Interviewer: The target is a nuclear transport factor 2 family protein from Roseobacteraceae.

Target sequence: MTATLKDVIAEKSRQFEADFAAGDVAALVEGYYTADPVVIGQGIGTFTGPDGASAYFLGAVQDMKTAQLSTTSVQHEGSSAIETGRVVLTPRAGGAGDIHLAYVVVWQNGEDGWKVHMDYFMPAAA

Starting nanobody sequence: QVQLQESGGGLVQPGGSLRLSCAASGTTIVINNMGWYRQAPGKERELVASIFLSTFIKYAESVEGRFTISRDNVKNTLYLQMNSLKPEDTAMYYCRDNTYDSWGQGTQVTVSS

Predicted complex (target, then binder):
């Protein structure tokens, strides 16, 4: 079960990365998040629901070219899981260098499969 | 360590314009909640404008329509364009990285005939 969930998370992360790079916020939010997500940026704010998540990612894809996700850990508990990981964001503006974030996300397994319900991200060292 | 250095303040007549700059090092400001604050003598420090990404911009009611916050992600620099300046805009202006809770040293803006 954990190996299967790790495979699902990897697949979802690759799809997230592709949707992000294409600037396809509708696909990103619908495919990655539950119907009523909470996205929290440390020192930034809280973005609730699909509209809140969409507003955040519309801004993010305007300023960032790509996002690369890598999982650090997954702890599976029934129909929920906690994933910790890292994001490397590549800005569209050259010369700024890549941005490193850490995240903690809560996955839920519902009728549409595994999706992220809570997403907390914070600055990280490279 | 985040370091913020403001510049561009000065003395200007009512109705004039100034552009403040805040050069940042030790962080990449494009992903941070960045802001301009001001403090007039005898008053508390107040938010003037803030920006997060290209799409989340806030202004104090007293400056809306006259001031514009922006950033240059290549130069890693935050700006405040201040137009139609009034005597009540006289204050020390501070750049803040709200994400790291770091402040610059400030730059004085004085609006006087």

Designer: None of these binders has been made or tested, so every structure and binding effect is a prediction.

Interviewer: What does L53T do to the starting nanobody?

Designer: L53, in CDR2, lies against the target's helical residues Y56, G59, A60 and D63. The mutant is a far poorer predicted binder. It has no reliable placement, but threonine may be too short and polar to cover that surface.

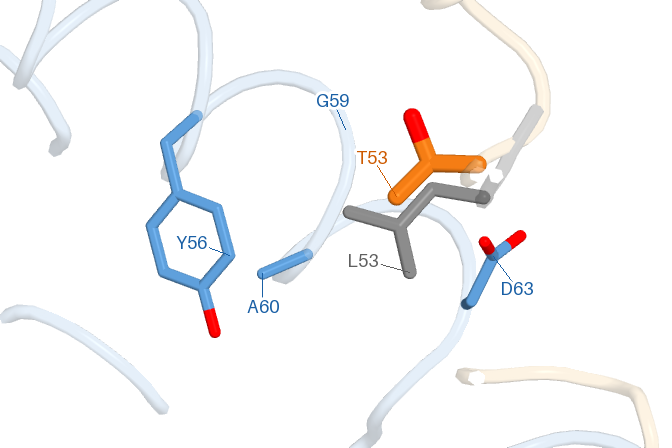
L53T near target Y56, G59, A60 and D63, with the old side chain gray, the new one orange and target residues blue. Throughout, dashed lines are the polar contacts of just the one model drawn; the text goes by what most predictions agree on, which may be fewer bonds.

Interviewer: And T55L?

Designer: T55 rests on target G59. Leucine here makes a much poorer predicted binder. Its position is uncertain, though glycine allows a close approach to the helix, which may leave little room for a larger side chain.

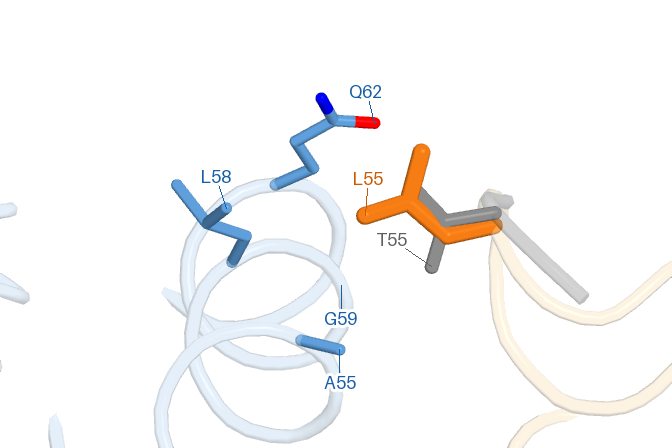
T55L beside target A55, L58, G59 and Q62.

Interviewer: What about F52W?

Designer: F52 sits against target I44, F47 and Y56. This design is a poorer predicted binder. Its contacts cannot be assigned with confidence; tryptophan may be too bulky for this hydrophobic patch.

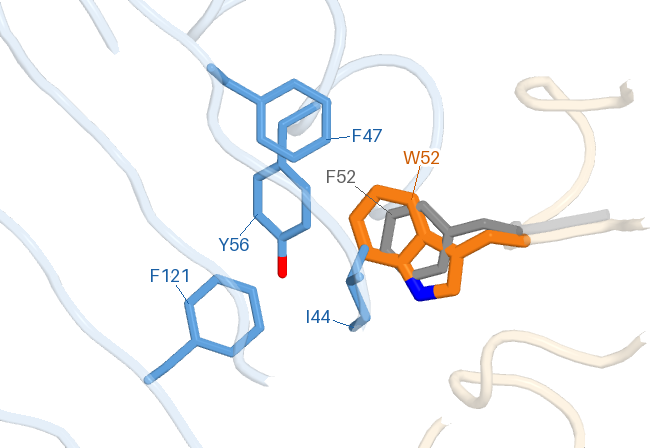
F52W among target I44, F47, Y56 and F121.

Interviewer: How does F52L/S54N fare?

Designer: It changes that same phenylalanine along with S54, which hydrogen-bonds to target D63 through both backbone and side chain. The result is a far poorer predicted binder, with no dependable pose. Either losing the ring or disturbing those bonds could be responsible.

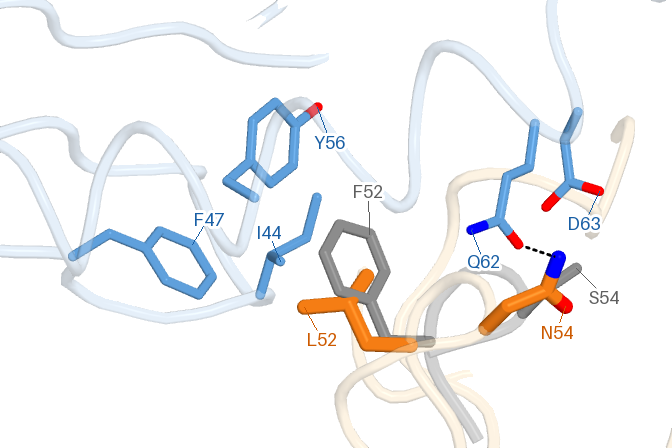
F52L/S54N with target I44, F47, Y56 and D63.

Interviewer: And T28D/L53P?

Designer: T28, in CDR1, touches target I99, while L53 covers the helix around target G59. Together the mutations give a much poorer predicted binder. The complex is uncertain. Proline could distort CDR2, but its effect cannot be separated from that of the added charge.

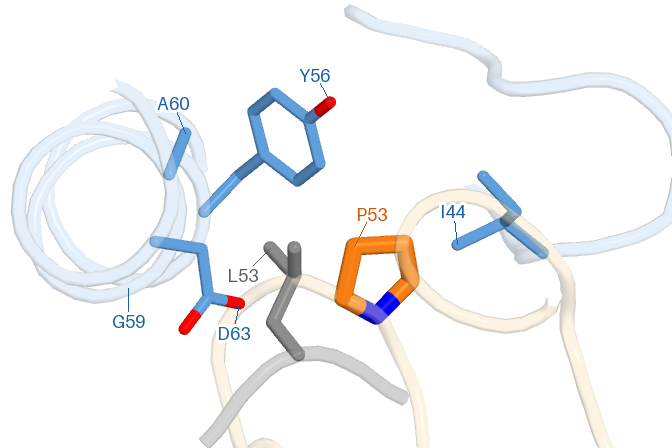
L53P near target Y56, G59, A60 and D63.

Interviewer: What happens with V30I/N33A?

Designer: In CDR1, V30 touches target D63 and M64, and N33 touches target I44. This is a better predicted binder and becomes the best design so far. I30 meets target M64 and I99, and A33 keeps the contact with I44. Elsewhere, binder T99 trades its hydrogen bond to target G43 for contact with P123, and binder V74 leaves target A93. More hydrophobic side chains plausibly suit these nonpolar partners, though neither mutation can take the credit alone.

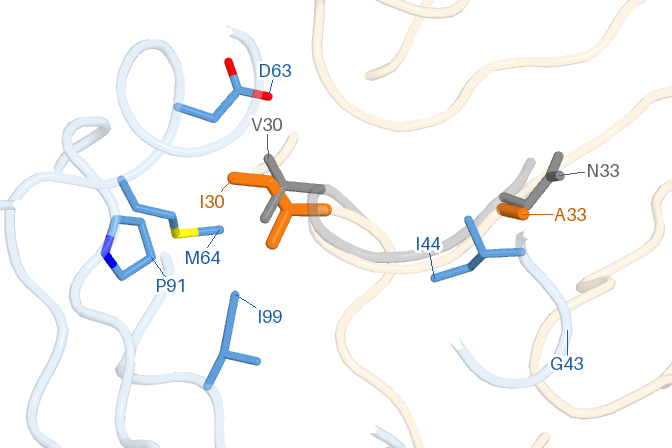
V30I/N33A with target I44, D63, M64 and I99.

Interviewer: Building on that, what does A33Y/S54Y do?

Designer: A33 sits on target I44, and S54 bonds to target D63. With both tyrosines, the design is a far poorer predicted binder. No clear arrangement emerges; either ring might crowd a site that held a small residue.

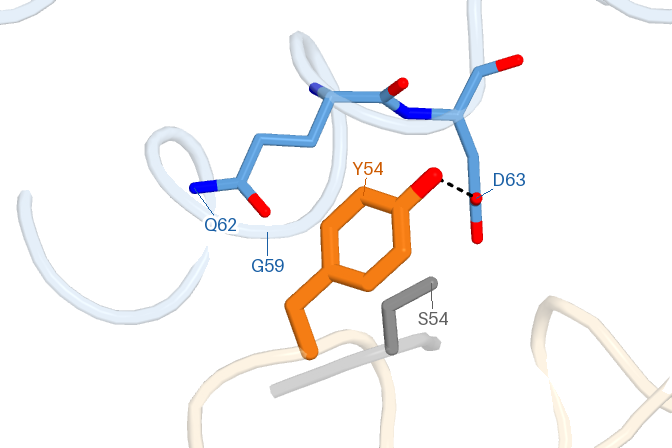
S54Y beside target G59, Q62 and D63.

Interviewer: What about F56V?

Designer: The binder's F56 lies against target F47, A55 and Y56. Valine yields a much poorer predicted binder. Its placement is unreliable, but it probably cannot span the surface the aromatic ring covers.

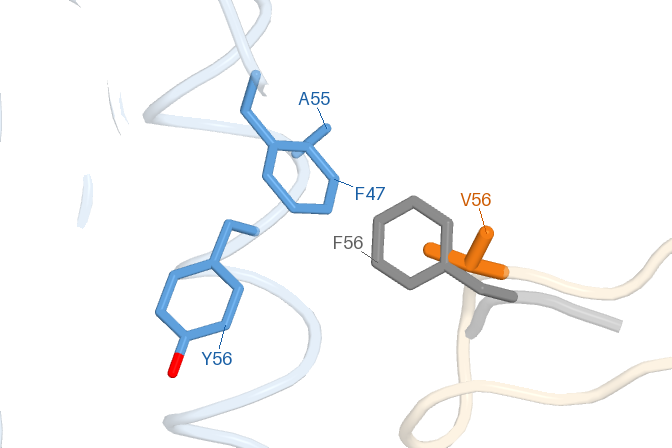
F56V with target F47, A55 and Y56.

Interviewer: And T55I?

Designer: This replaces the threonine on target G59, and the design is a far poorer predicted binder, without a settled pose. Isoleucine keeps threonine's branching, so the extra bulk or missing hydroxyl may be the cause.

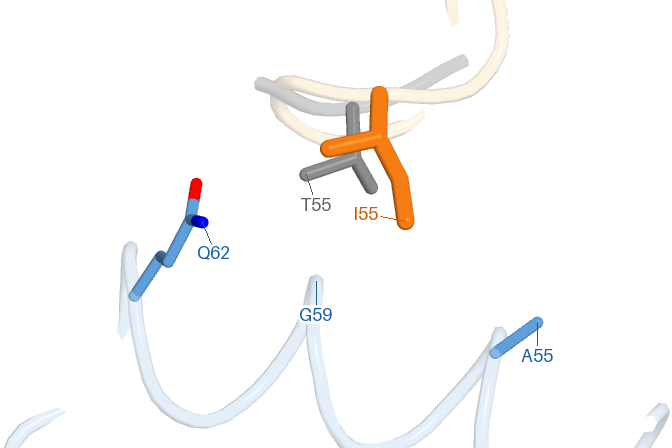
T55I near target A55, G59 and Q62.

Interviewer: How does T55L do with V30I/N33A in place?

Designer: T55 still rests on target G59 beforehand, and leucine again makes a much poorer predicted binder with uncertain contacts. That suggests a preference for something small or polar here.

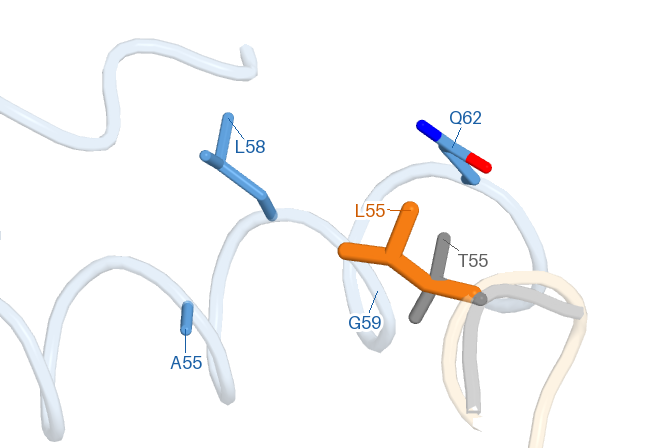
T55L near target A55, L58, G59 and Q62.

Interviewer: What does T99V do?

Designer: The binder's T99, in CDR3, touches target P123. Valine gives a better predicted binder and joins V30I/N33A in the best design so far. It contacts both I44 and P123 on the target. Swapping a hydroxyl for a methyl preserves the shape and probably suits these nonpolar neighbours, especially as the threonine's hydrogen bond is already gone.

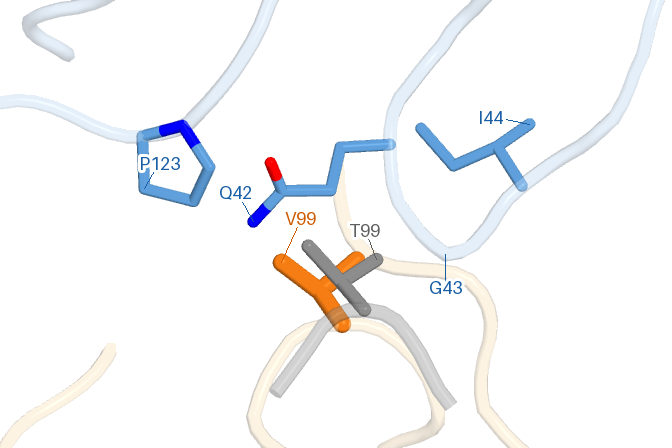
T99V with target Q42, G43, I44 and P123.

Interviewer: And S54F?

Designer: S54 hydrogen-bonds to target D63, and changing it alone produces a far poorer predicted binder. The new geometry is unclear, but phenylalanine cannot supply serine's side-chain bond and would put a greasy ring near a charge.

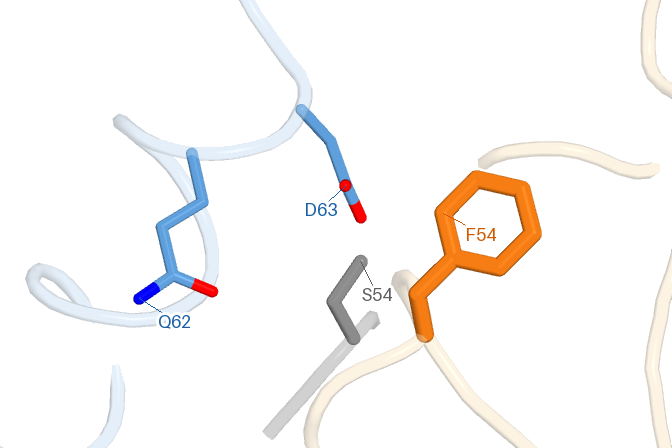
S54F beside target Q62 and D63.

Interviewer: What about L53Q/V99Q?

Designer: L53 covers target Y56, G59, A60 and D63, while V99 meets target I44 and P123. The pair makes a much poorer predicted binder. Q53 hydrogen-bonds to the backbone of target Y56 and touches G59, but gives up A60 and D63. Q99 keeps valine's partners, while binder F56 loses target Y56. The new bond may not repay the cost of burying polar groups, though each mutation's share is unknown.

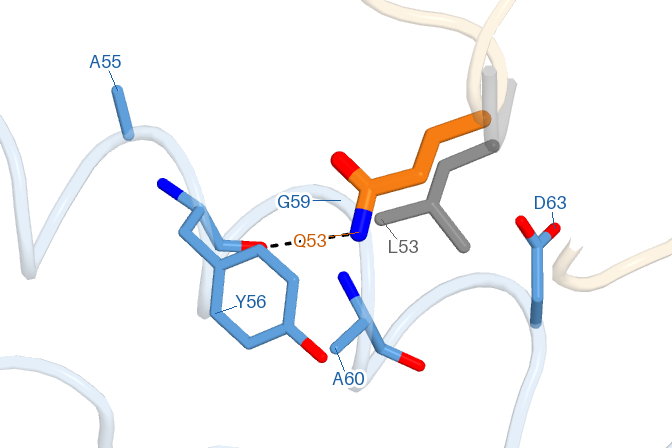
L53Q with target Y56, G59, A60 and D63.

Interviewer: How does F52Y compare?

Designer: F52 contacts target I44, F47 and Y56. Tyrosine gives a comparable predicted binder, so phenylalanine stays. Y52 retains target I44 and Y56 but loses F47. The site seems to accept a similarly sized ring more readily than tryptophan.

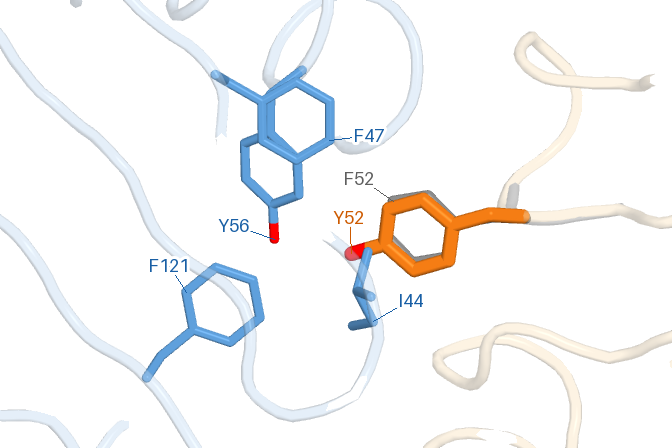
F52Y among target I44, F47, Y56 and F121.

Interviewer: And I31F?

Designer: I31, in CDR1, touches L89 and I99 on the target's strands. This design is a far better predicted binder and becomes the best design so far. F31 keeps those partners and reaches target Y56, M64, L101 and F121, apparently filling a hydrophobic pocket between helix and sheet. Binder N98 also gains a hydrogen bond to the backbone of target G43, while binder L53 loses target Y56.

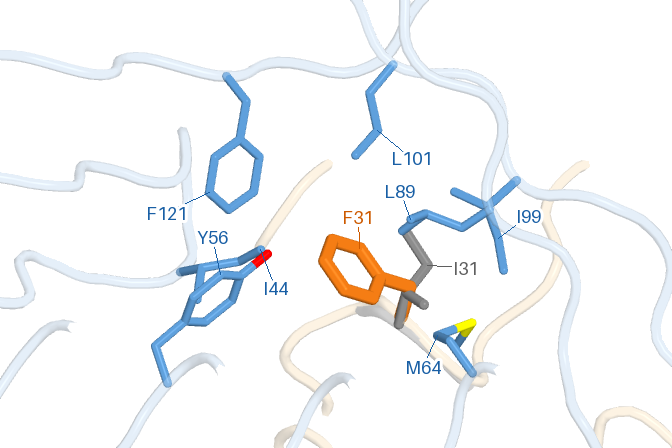
I31F among target Y56, M64, L89, I99, L101 and F121.

Interviewer: From there, what does I30W/F31L do?

Designer: I30 now touches target M64, P91 and I99, and F31 occupies the pocket. The outcome is a far poorer predicted binder. W30 lies against target P91, A93, A96 and I99, L31 reaches only target I99 and L101, and binder N98 loses its hydrogen bond. Added loop contact may not make up for an emptier pocket.

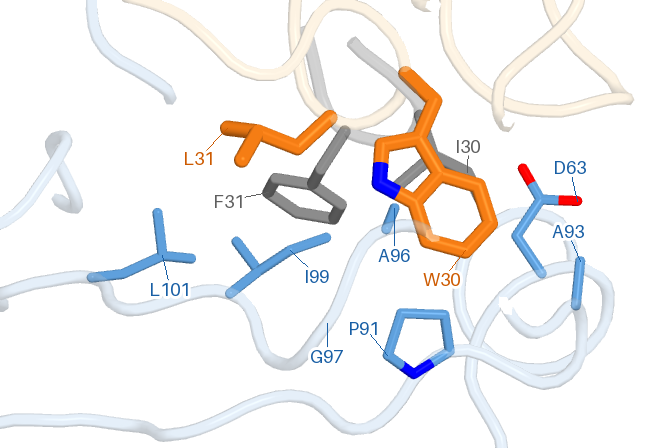
I30W/F31L with target P91, A93, A96, I99 and L101.

Interviewer: What about F31L alone?

Designer: Only the ring reaching from target Y56 to F121 is replaced, and this too is a much poorer predicted binder. Leucine again touches just target I99 and L101, although binder L53 regains target Y56. Hydrophobicity alone seems insufficient without the ring's size and shape.

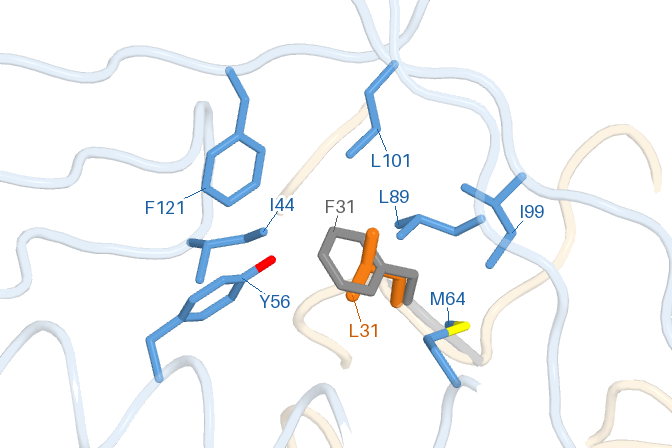
F31L among target Y56, M64, L89, I99, L101 and F121.

Interviewer: And V99G?

Designer: V99 rests on target I44 and P123. Glycine leaves a far poorer predicted binder. It only grazes target G43, and binder N98's hydrogen bond disappears. Lost packing and a more flexible loop are both plausible causes.

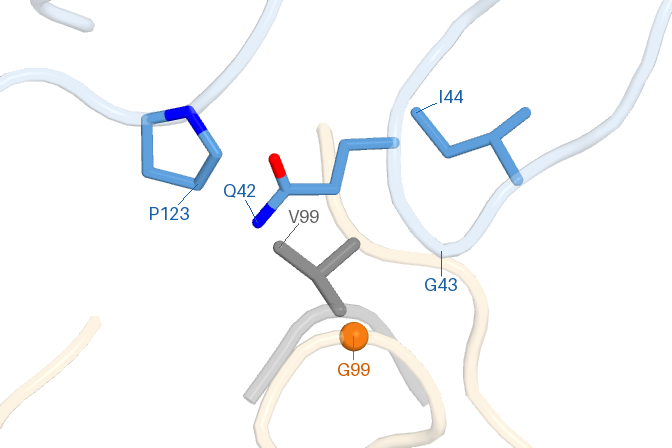
V99G near target Q42, G43, I44 and P123.

Interviewer: What does N98H do?

Designer: N98 hydrogen-bonds to the backbone of target G43. The mutant is about as good a predicted binder, and asparagine stays. Histidine merely brushes G43, which suggests the bond contributes little.

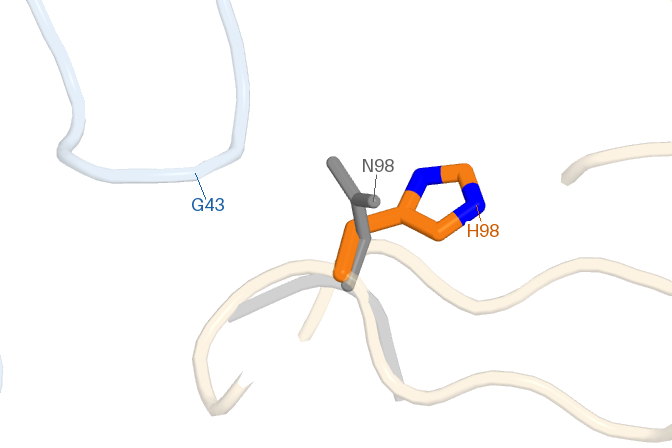
N98H beside target G43.

Interviewer: Which design is best overall?

Designer: V30I/I31F/N33A/T99V, a far better predicted binder than the start, with a confidently modelled interface.

Its sequence is: QVQLQESGGGLVQPGGSLRLSCAASGTTIIFNAMGWYRQAPGKERELVASIFLSTFIKYAESVEGRFTISRDNVKNTLYLQMNSLKPEDTAMYYCRDNVYDSWGQGTQVTVSS

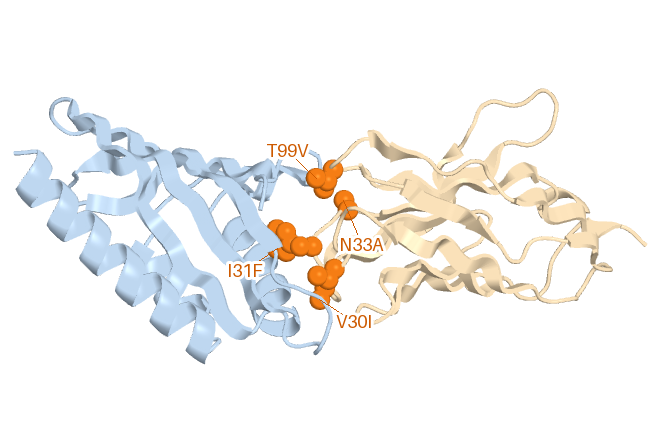
The final complex, with the target pale blue, the binder pale orange and the V30I/I31F/N33A/T99V side chains as orange spheres.

Interviewer: What does this target want from a binder?

Designer: The predictions favor phenylalanine at binder position 31, in the pocket lined by target Y56, M64, L89, I99, L101 and F121. Around it they favor nonpolar binder residues: I30 and A33 as a pair, and V99 against target I44 and P123.

In CDR2, they favor phenylalanine or tyrosine at 52, leucine at 53 along the target helix, and phenylalanine at 56. Small polar residues suit the positions between: T55 against target G59, and S54 bonded to target D63, which also forms a salt bridge with binder R71.

They disfavor leucine at 31, tryptophan at 52, threonine at 53, larger hydrophobic side chains at 54 or 55, and shrinking 56 or 99.